Scientist: The target is a PAAR-like protein from Pseudomonadota: MPGFLLHSGALVTCSHLGTAEPMTVSPQVSVSGQPIVTQTSTYGVTACQLPTVSSGAPPCASASWLCGATQVFSNGAPVLLTDSQSVCAPTGTPLIIGLTQFAVKGQ
The starting binder is a nanobody: QVQLQESGGGLVQAGGSLRLSCAASGTISSESPTGWYRQAPGKEREFVAAIFWNGSTNYADSVKGRFTISRDNAKNTVYLQMNSLKPEDTAVYYCAVLDYDYDYYDRNFYWGQGTQVTVSS

The predicted pose of the binder on its target:
Amino acid sequence: MPGFLLHSGALVTCSHLGTAEPMTVSPQVSVSGQPIVTQTSTYGVTACQLPTVSSGAPPCASASWLCGATQVFSNGAPVLLTDSQSVCAPTGTPLIIGLTQFAVKGQ
Amino acid sequence: QVQLQESGGGLVQAGGSLRLSCAASGTISSESPTGWYRQAPGKEREFVAAIFWNGSTNYADSVKGRFTISRDNAKNTVYLQMNSLKPEDTAVYYCAVLDYDYDYYDRNFYWGQGTQVTVSS
Repeated sequence: MPGFLLHSGALVTCSHLGTAEPMTVSPQVSVSGQPIVTQTSTYGVTACQLPTVSSGAPPCASASWLCGATQVFSNGAPVLLTDSQSVCAPTGTPLIIGLTQFAVKGQ
Repeated sequence: QVQLQESGGGLVQAGGSLRLSCAASGTISSESPTGWYRQAPGKEREFVAAIFWNGSTNYADSVKGRFTISRDNAKNTVYLQMNSLKPEDTAVYYCAVLDYDYDYYDRNFYWGQGTQVTVSS
């Protein structure tokens, strides 16, 4: 599906309102003045509000991407779009991709 | 900058229903992710439900099927409809909002003061 390109400043959260930020970016391409991110970018998650002592999974700490754009690449890696699929560790739940920019779409 | 006001808590018998409201004041995007958390005496705060800017929702397994989160963007208010309440649902319920400044990429997390829900057997 087409979507808007993610850049390093995009609002990305875990499913429990923790804040996710990229550990790496693609410096060759920018949108809205921010470097874009690719499928190889690992995200760090902070402030996930799951309890540490519950019988459930520990709070989300990191996330990786299962897929990105099919037609748009940076340095051989797919760029990320607003509909890109991800998984947080250790919870196994997805990142939720929100506000990024509205000027550039990809597929 | 953002103040959150929870309402709708109270005492209810098991099997009953309550609707919690979280009204946000200040300059906040109507699409800001909003969630509900709860804390029972002697327990850690736990996630209950969240609604995101795209309308998607997430629920803790313990409430899935019984609780529904929804949003009225015109009123900057998020609701938690709680049906089939159980004594285990007794807790202080807090709303939380992740406010995002698109122009500066700033993220601010705000909590309400909490509203007590007590479910009697």
Where do they meet?

Colleague: Numbering each chain sequentially, the binder's CDR2 and CDR3 loops cover a hydrophobic patch of target Leu11, Leu17, Ile96 and Leu99. Its framework lies against target His16 and the loop around Gln49. All structures and outcomes here come from computer prediction, not measurement.

Scientist: The starting design is the current lead. How does the first trial, F52L+L98A+Y105R, fare?

Colleague: It comes out behind in the prediction, with no reliable pose. In the current lead, Phe52 covers target Ser15, Leu17 and Ile96, Leu98 meets target Thr13, and Tyr105 meets target His7, Gly9 and Gln34. Lost packing is plausible at all three.

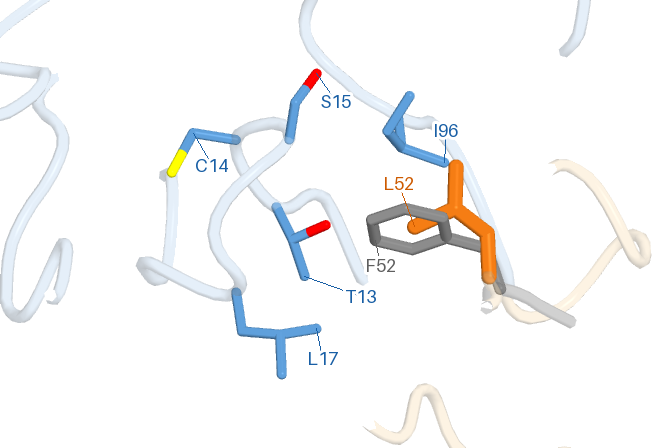
F52L overlaid on the earlier pose near target Leu17 and Ile96, with the old side chain gray, the new orange and the target blue. In every panel, a dashed line is a polar contact in that particular model; only those that persist from model to model count as bonds in the text.

Scientist: What about E31F+G35V+F109V?

Colleague: That falls behind too, and cannot be placed confidently. In CDR1, Glu31 has no stable contact and Gly35 grazes target Leu17. CDR3's Phe109 rests on target Leu17 and Gln49, which a smaller valine may miss.

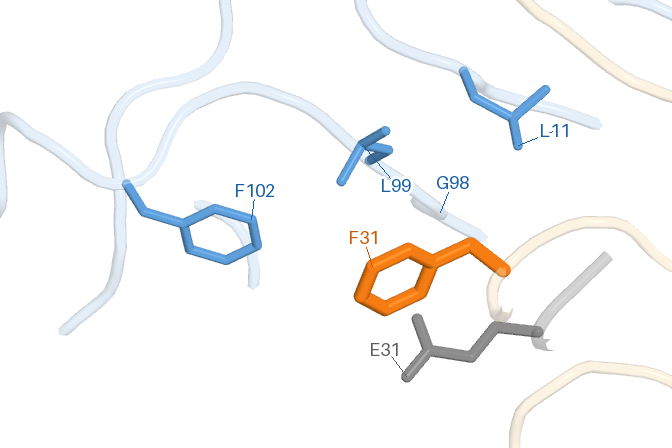
E31F near target Leu99 and Phe102.

Scientist: And F52W+N58D+Y102W?

Colleague: The prediction puts it behind, its pose uncertain. CDR2's Asn58 hydrogen-bonds to target Ser15's backbone, and CDR3's Tyr102 leans on target Leu99. The new charge or either larger ring could upset the fit.

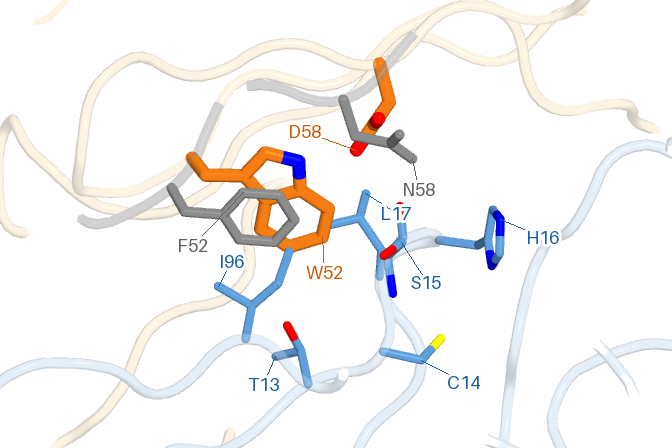
F52W and N58D near target Ser15, Leu17 and Ile96.

Scientist: T34F+F52L+Y102L?

Colleague: Behind again, without a dependable pose. Two contacting aromatic rings go, while a ring replaces CDR1's Thr34, which only brushes target Leu17. Their effects cannot be separated.

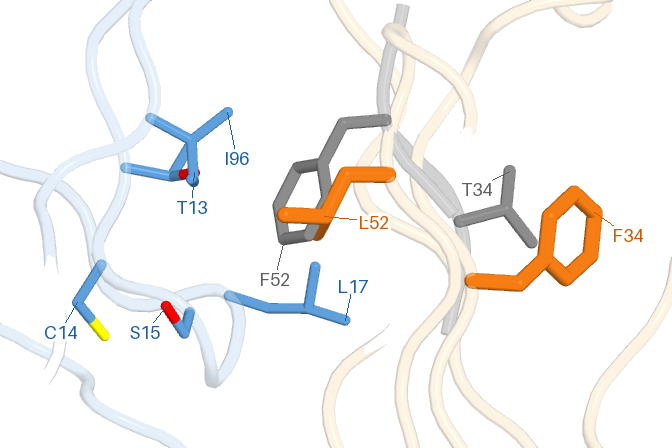
F52L and T34F near target Leu17 and Ile96.

Scientist: What does P33N do alone?

Colleague: It comes out behind, with no settled placement. Pro33 hardly reaches target Leu17, so contacts explain little. Proline may help shape CDR1 in this design.

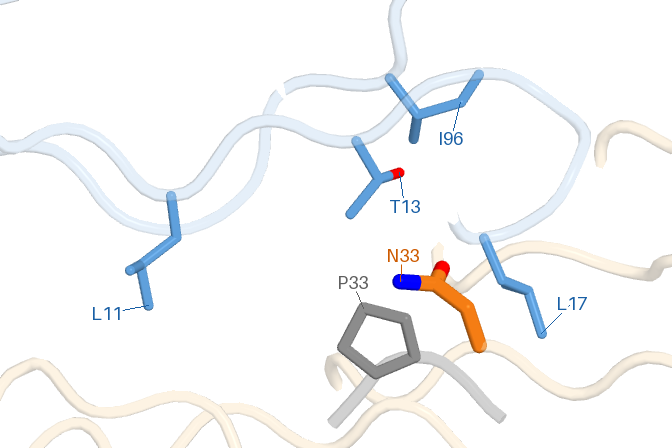
P33N near target Thr13 and Leu17.

Scientist: And P33V+A50P+F52V?

Colleague: This also trails in the prediction, with no trustworthy pose. All three positions border target Leu17. Proline might distort the strand at CDR2's Ala50, and valine offers less surface than Phe52.

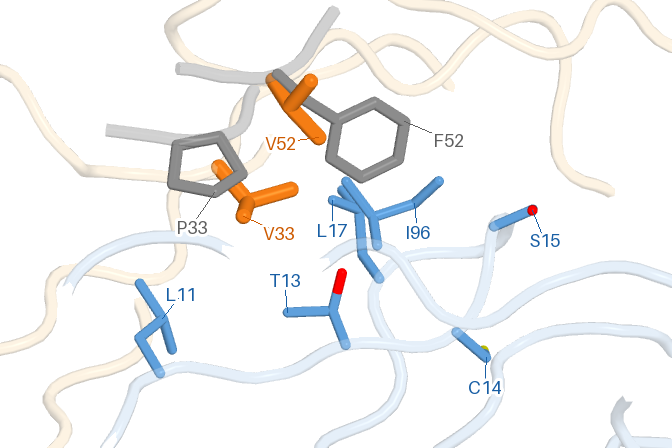
F52V and P33V overlaid on the earlier pose near target Leu17 and Ile96.

Scientist: How about Y100G+Y105F in CDR3?

Colleague: The pair lands behind, its pose unresolved. Tyr100 hydrogen-bonds to target Gly9's backbone and lies against target Leu11 and Leu99. Glycine removes that whole side chain, whereas Tyr105 loses only a hydroxyl.

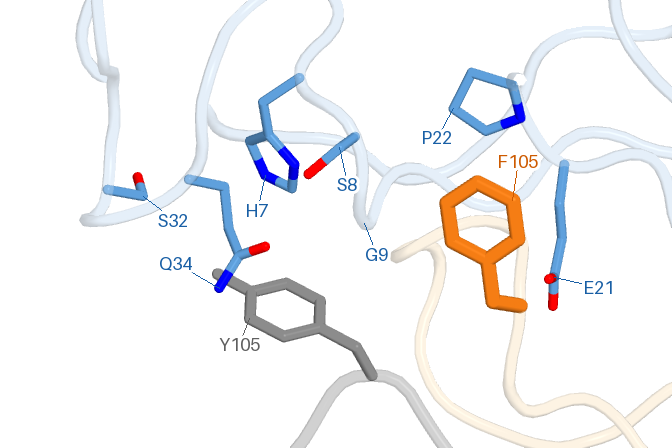
Y105F overlaid on the earlier pose near target His7, Gly9 and Gln34.

Scientist: P33I+Y100K?

Colleague: It finishes behind, again with no convincing pose. Lysine puts a charge where Tyr100's ring meets two target leucines, probably a poor match, though losing Pro33 could also matter.

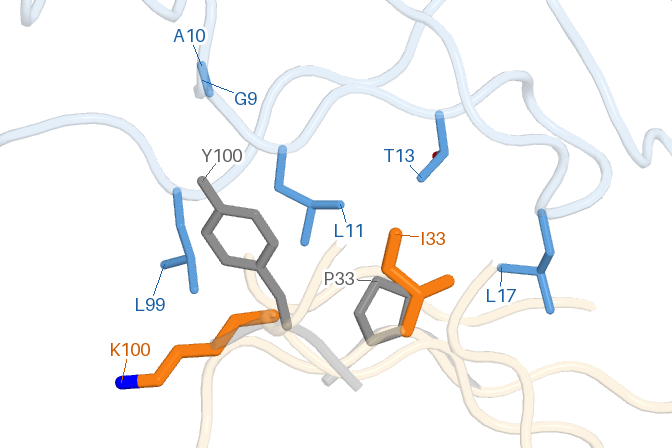
Y100K and P33I overlaid on the earlier pose near target Leu11 and Leu99.

Scientist: What about Y105F by itself?

Colleague: It comes out about level, so the current lead stays. The ring still meets target His7, Gly9 and Gln34, and framework Glu44 gains a hydrogen bond to target Thr52. The hydroxyl seems dispensable, which points to Y100G as the liability in the earlier pair.

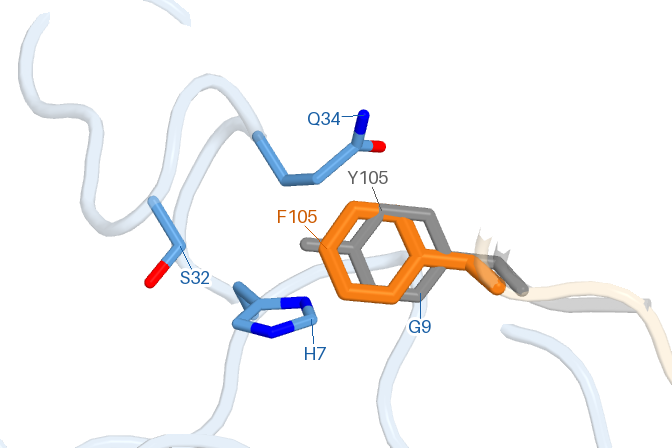
Y105F near target His7, Gly9 and Gln34.

Scientist: And A96L+Y105F?

Colleague: That comes out ahead in the prediction and becomes the current lead. At the base of CDR3, Ala96 only grazes target Leu17, whereas leucine packs against it. Phe105 keeps its contacts, and framework Tyr37 and Arg45 gain hydrogen bonds to target Gln49's backbone. Since Y105F alone is neutral, the gain likely comes from leucine filling a hydrophobic gap.

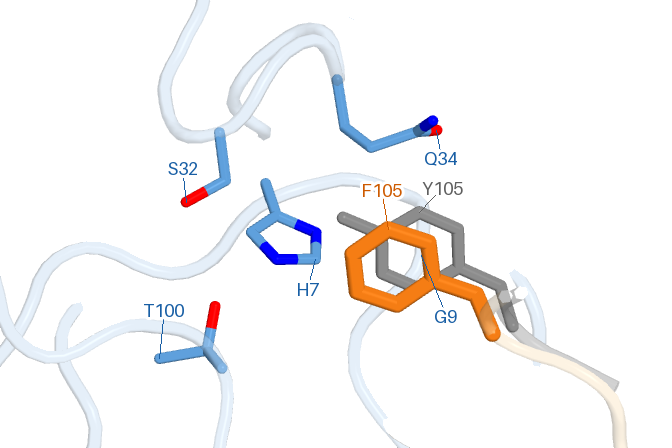
Y105F near target His7, Gln34 and Thr100.

Scientist: With both carried forward, what does A50F do?

Colleague: It drops far behind, and the pose becomes unreliable. Ala50 already sits against target Leu17, so there is probably no room for a ring.

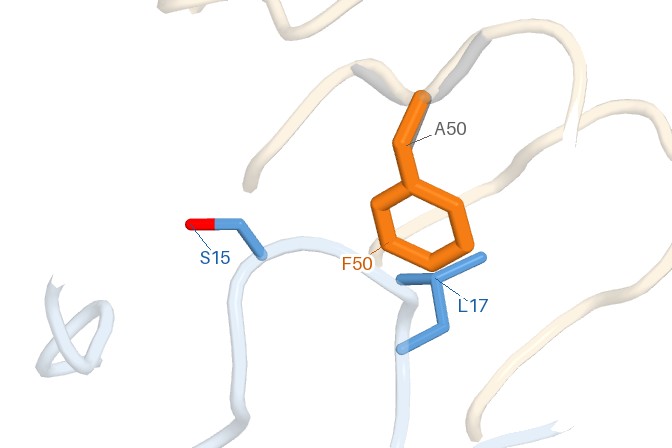
A50F overlaid on the earlier pose near target Ser15 and Leu17.

Scientist: L98F+R107Q in CDR3?

Colleague: Far behind in the prediction, with no firm pose. Leu98 now skims target Leu11, Thr13 and Thr19, while Arg107 touches target Leu11 and Thr19 and hydrogen-bonds to target Ala10's backbone. The ring may crowd the site, or glutamine may fall short.

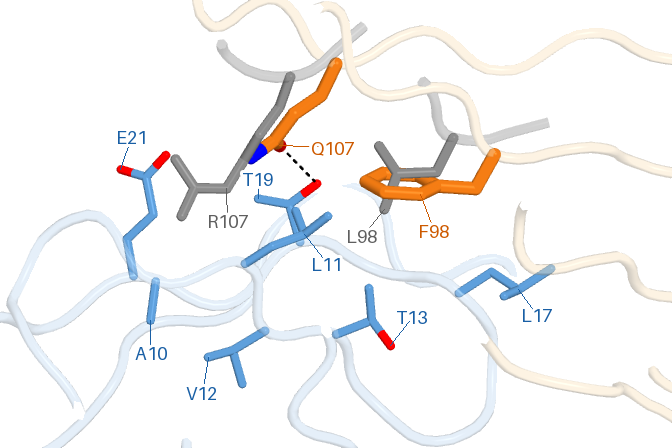
R107Q and L98F near target Ala10, Leu11 and Thr19.

Scientist: W53V in CDR2?

Colleague: It moves ahead and is the new current lead. Trp53 spans target Leu11, Thr13 and Ile96 through Gly98, while valine touches only target Gly98 and Leu99. Tyr102 also loses target Leu99, and Arg107 loses target Leu11. Contacts don't explain the gain, though a smaller side chain may seat more easily.

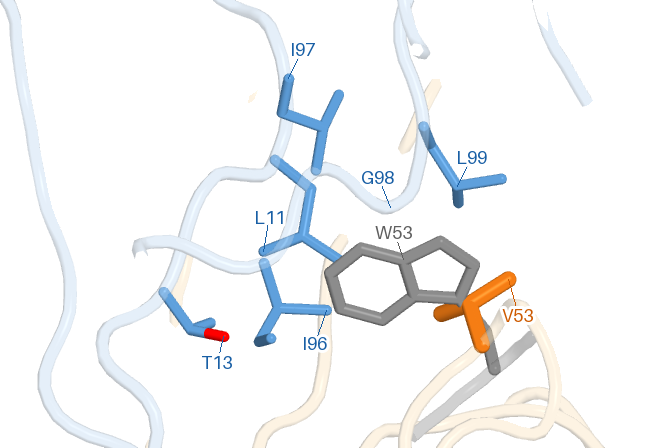
W53V near target Gly98 and Leu99.

Scientist: With Val53 in place, how does P33N fare?

Colleague: The prediction puts it far behind, with no credible pose. Pro33 now rests on target Leu11, so asparagine may cost both nonpolar contact and loop rigidity.

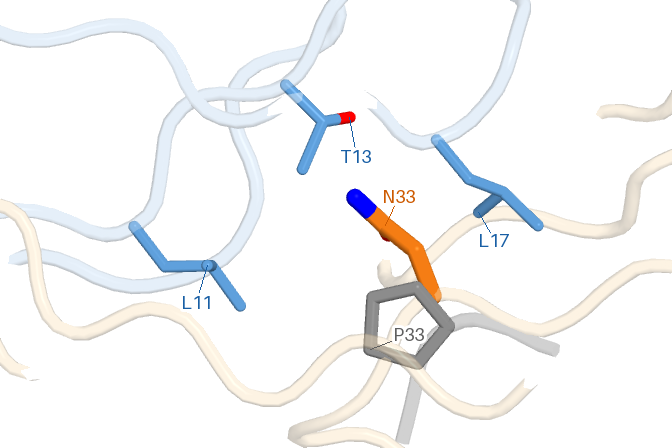
P33N overlaid on the earlier pose near target Leu11 and Thr13.

Scientist: T34G+L96Y?

Colleague: This ends up far behind and cannot be placed reliably. Thr34 brushes target Leu17 and Leu96 fits against it. Tyrosine may overfill that space, or glycine may loosen CDR1.

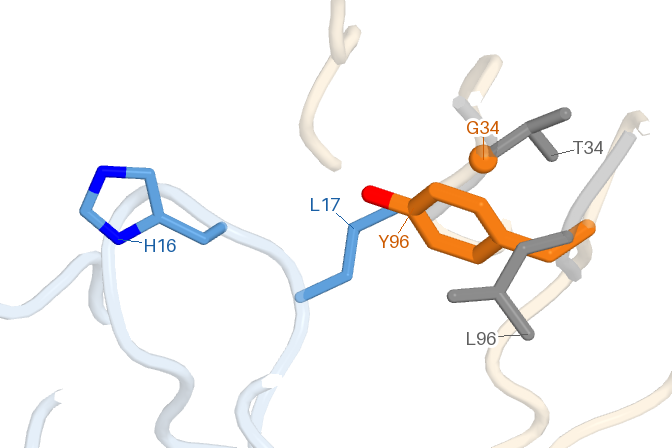
L96Y and T34G overlaid on the earlier pose near target His16 and Leu17.

Scientist: G35V+S56R?

Colleague: Also far behind, its placement doubtful. Gly35 grazes target Leu17, and CDR2's Ser56 grazes target Ile96. Both edits add bulk, and G35V has now appeared in two losing combinations, so crowding is a possibility.

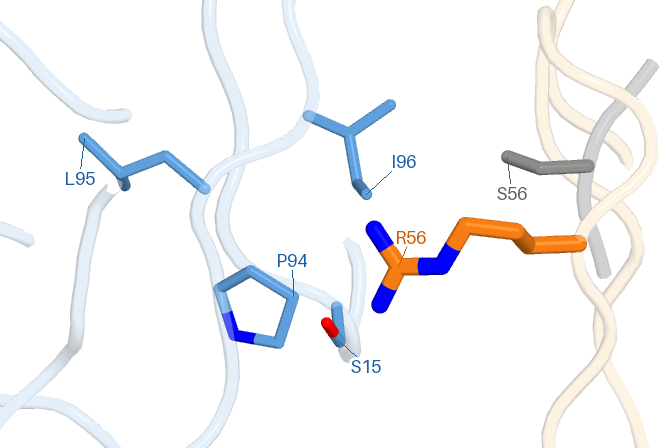
S56R near target Pro94 and Ile96.

Scientist: What about E31Y+P33N+T34S, all in CDR1?

Colleague: It comes out far ahead in the prediction and takes over as the current lead. Tyr31 lies against target Leu99, where glutamate had no stable partner. Asn33 trades proline's contact with target Leu11 for a hydrogen bond to target Thr13, and Ser34 still brushes target Leu17. Elsewhere, Asn54 gains a hydrogen bond to target Ile97's backbone, Tyr102 regains target Leu99, and Val53 shifts from target Leu99 to Leu11.

Scientist: Yet P33N alone falls behind twice?

Colleague: Yes, so its effect seems to depend on its neighbors, perhaps through loop shape. No single edit can take the credit.

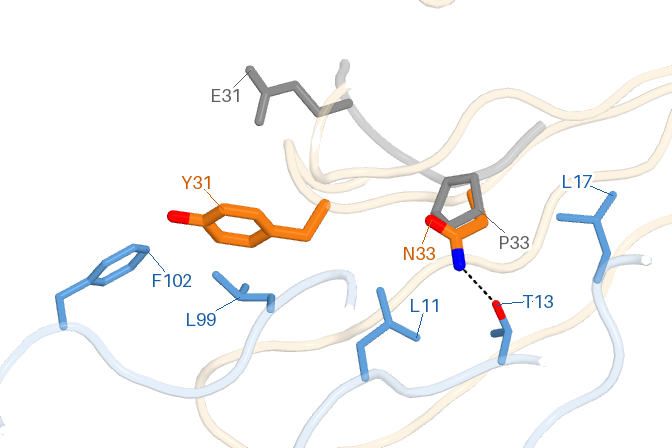
P33N and E31Y near target Thr13 and Leu99.

Scientist: Keeping those three, what does Y100V do?

Colleague: It falls far behind. Valine keeps target Leu11 but loses target Ala10, Leu99 and the hydrogen bond to Gly9's backbone. Val53 also loses target Gly98, and Phe105 loses target His7. Tyrosine's reach and hydroxyl appear important, consistent with the glycine and lysine variants.

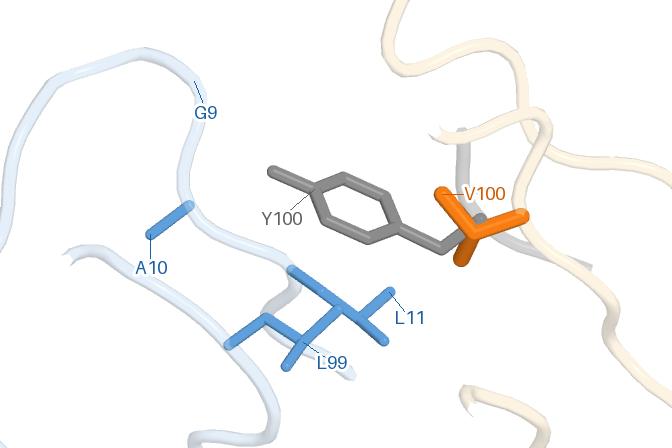
Y100V near target Gly9, Leu11 and Leu99.

Scientist: And S56R+L96A+F105Y?

Colleague: That comes out behind. Arg56 only skims target Pro94 and Ile96, and Ala96 gives up the close fit against target Leu17. Tyr105 adds a hydrogen bond to target Ser32's backbone and the framework gains two, but Arg45 and Asn54 lose theirs. Losing Leu96 is a likely cause, though it is not isolated.

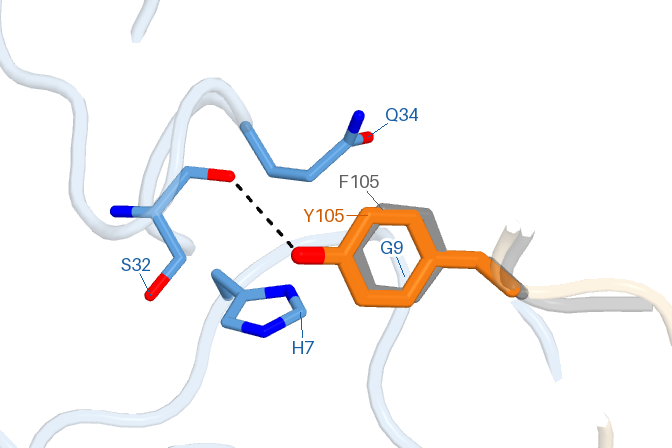
F105Y near target His7, Ser32 and Gln34.

Scientist: Which design is best overall?

Colleague: The one carrying E31Y+P33N+T34S+W53V+A96L+Y105F, far ahead of the start and with a confidently predicted interface: QVQLQESGGGLVQAGGSLRLSCAASGTISSYSNSGWYRQAPGKEREFVAAIFVNGSTNYADSVKGRFTISRDNAKNTVYLQMNSLKPEDTAVYYCLVLDYDYDYFDRNFYWGQGTQVTVSS

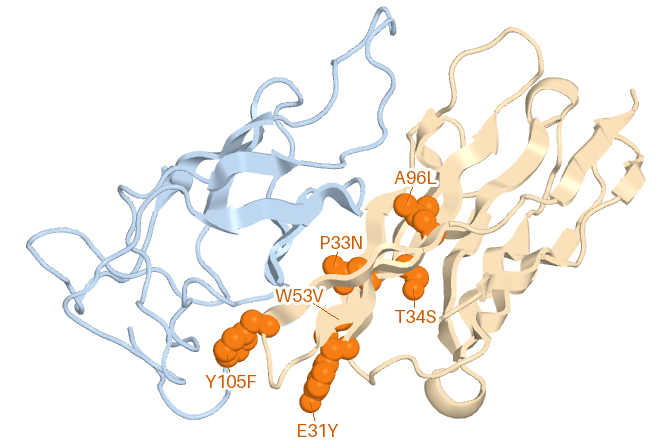
The final complex, with the target pale blue, the binder pale orange and the changed side chains as orange spheres.

Scientist: So what does this target want from a binder?

Colleague: The predictions favor well-sized hydrophobic side chains around target Leu17: small Ala50, medium Leu96 and probably aromatic Phe52, which is never changed alone. Around target Leu11, Gly98 and Leu99, they favor compact Val53 and tyrosines at binder positions 31, 100 and 102, with the clearest evidence for Tyr100. Either phenylalanine or tyrosine suits binder position 105.

Modelled hydrogen bonds to the target's backbone come from Tyr37, Glu44, Arg45, Asn54, Asn58, Tyr100 and Arg107, though most are not tested singly. Asn33 suits target Thr13, but is favored only alongside Tyr31 and Ser34. The predictions argue against a ring at binder position 50, shortening Tyr100, or making P33N on its own.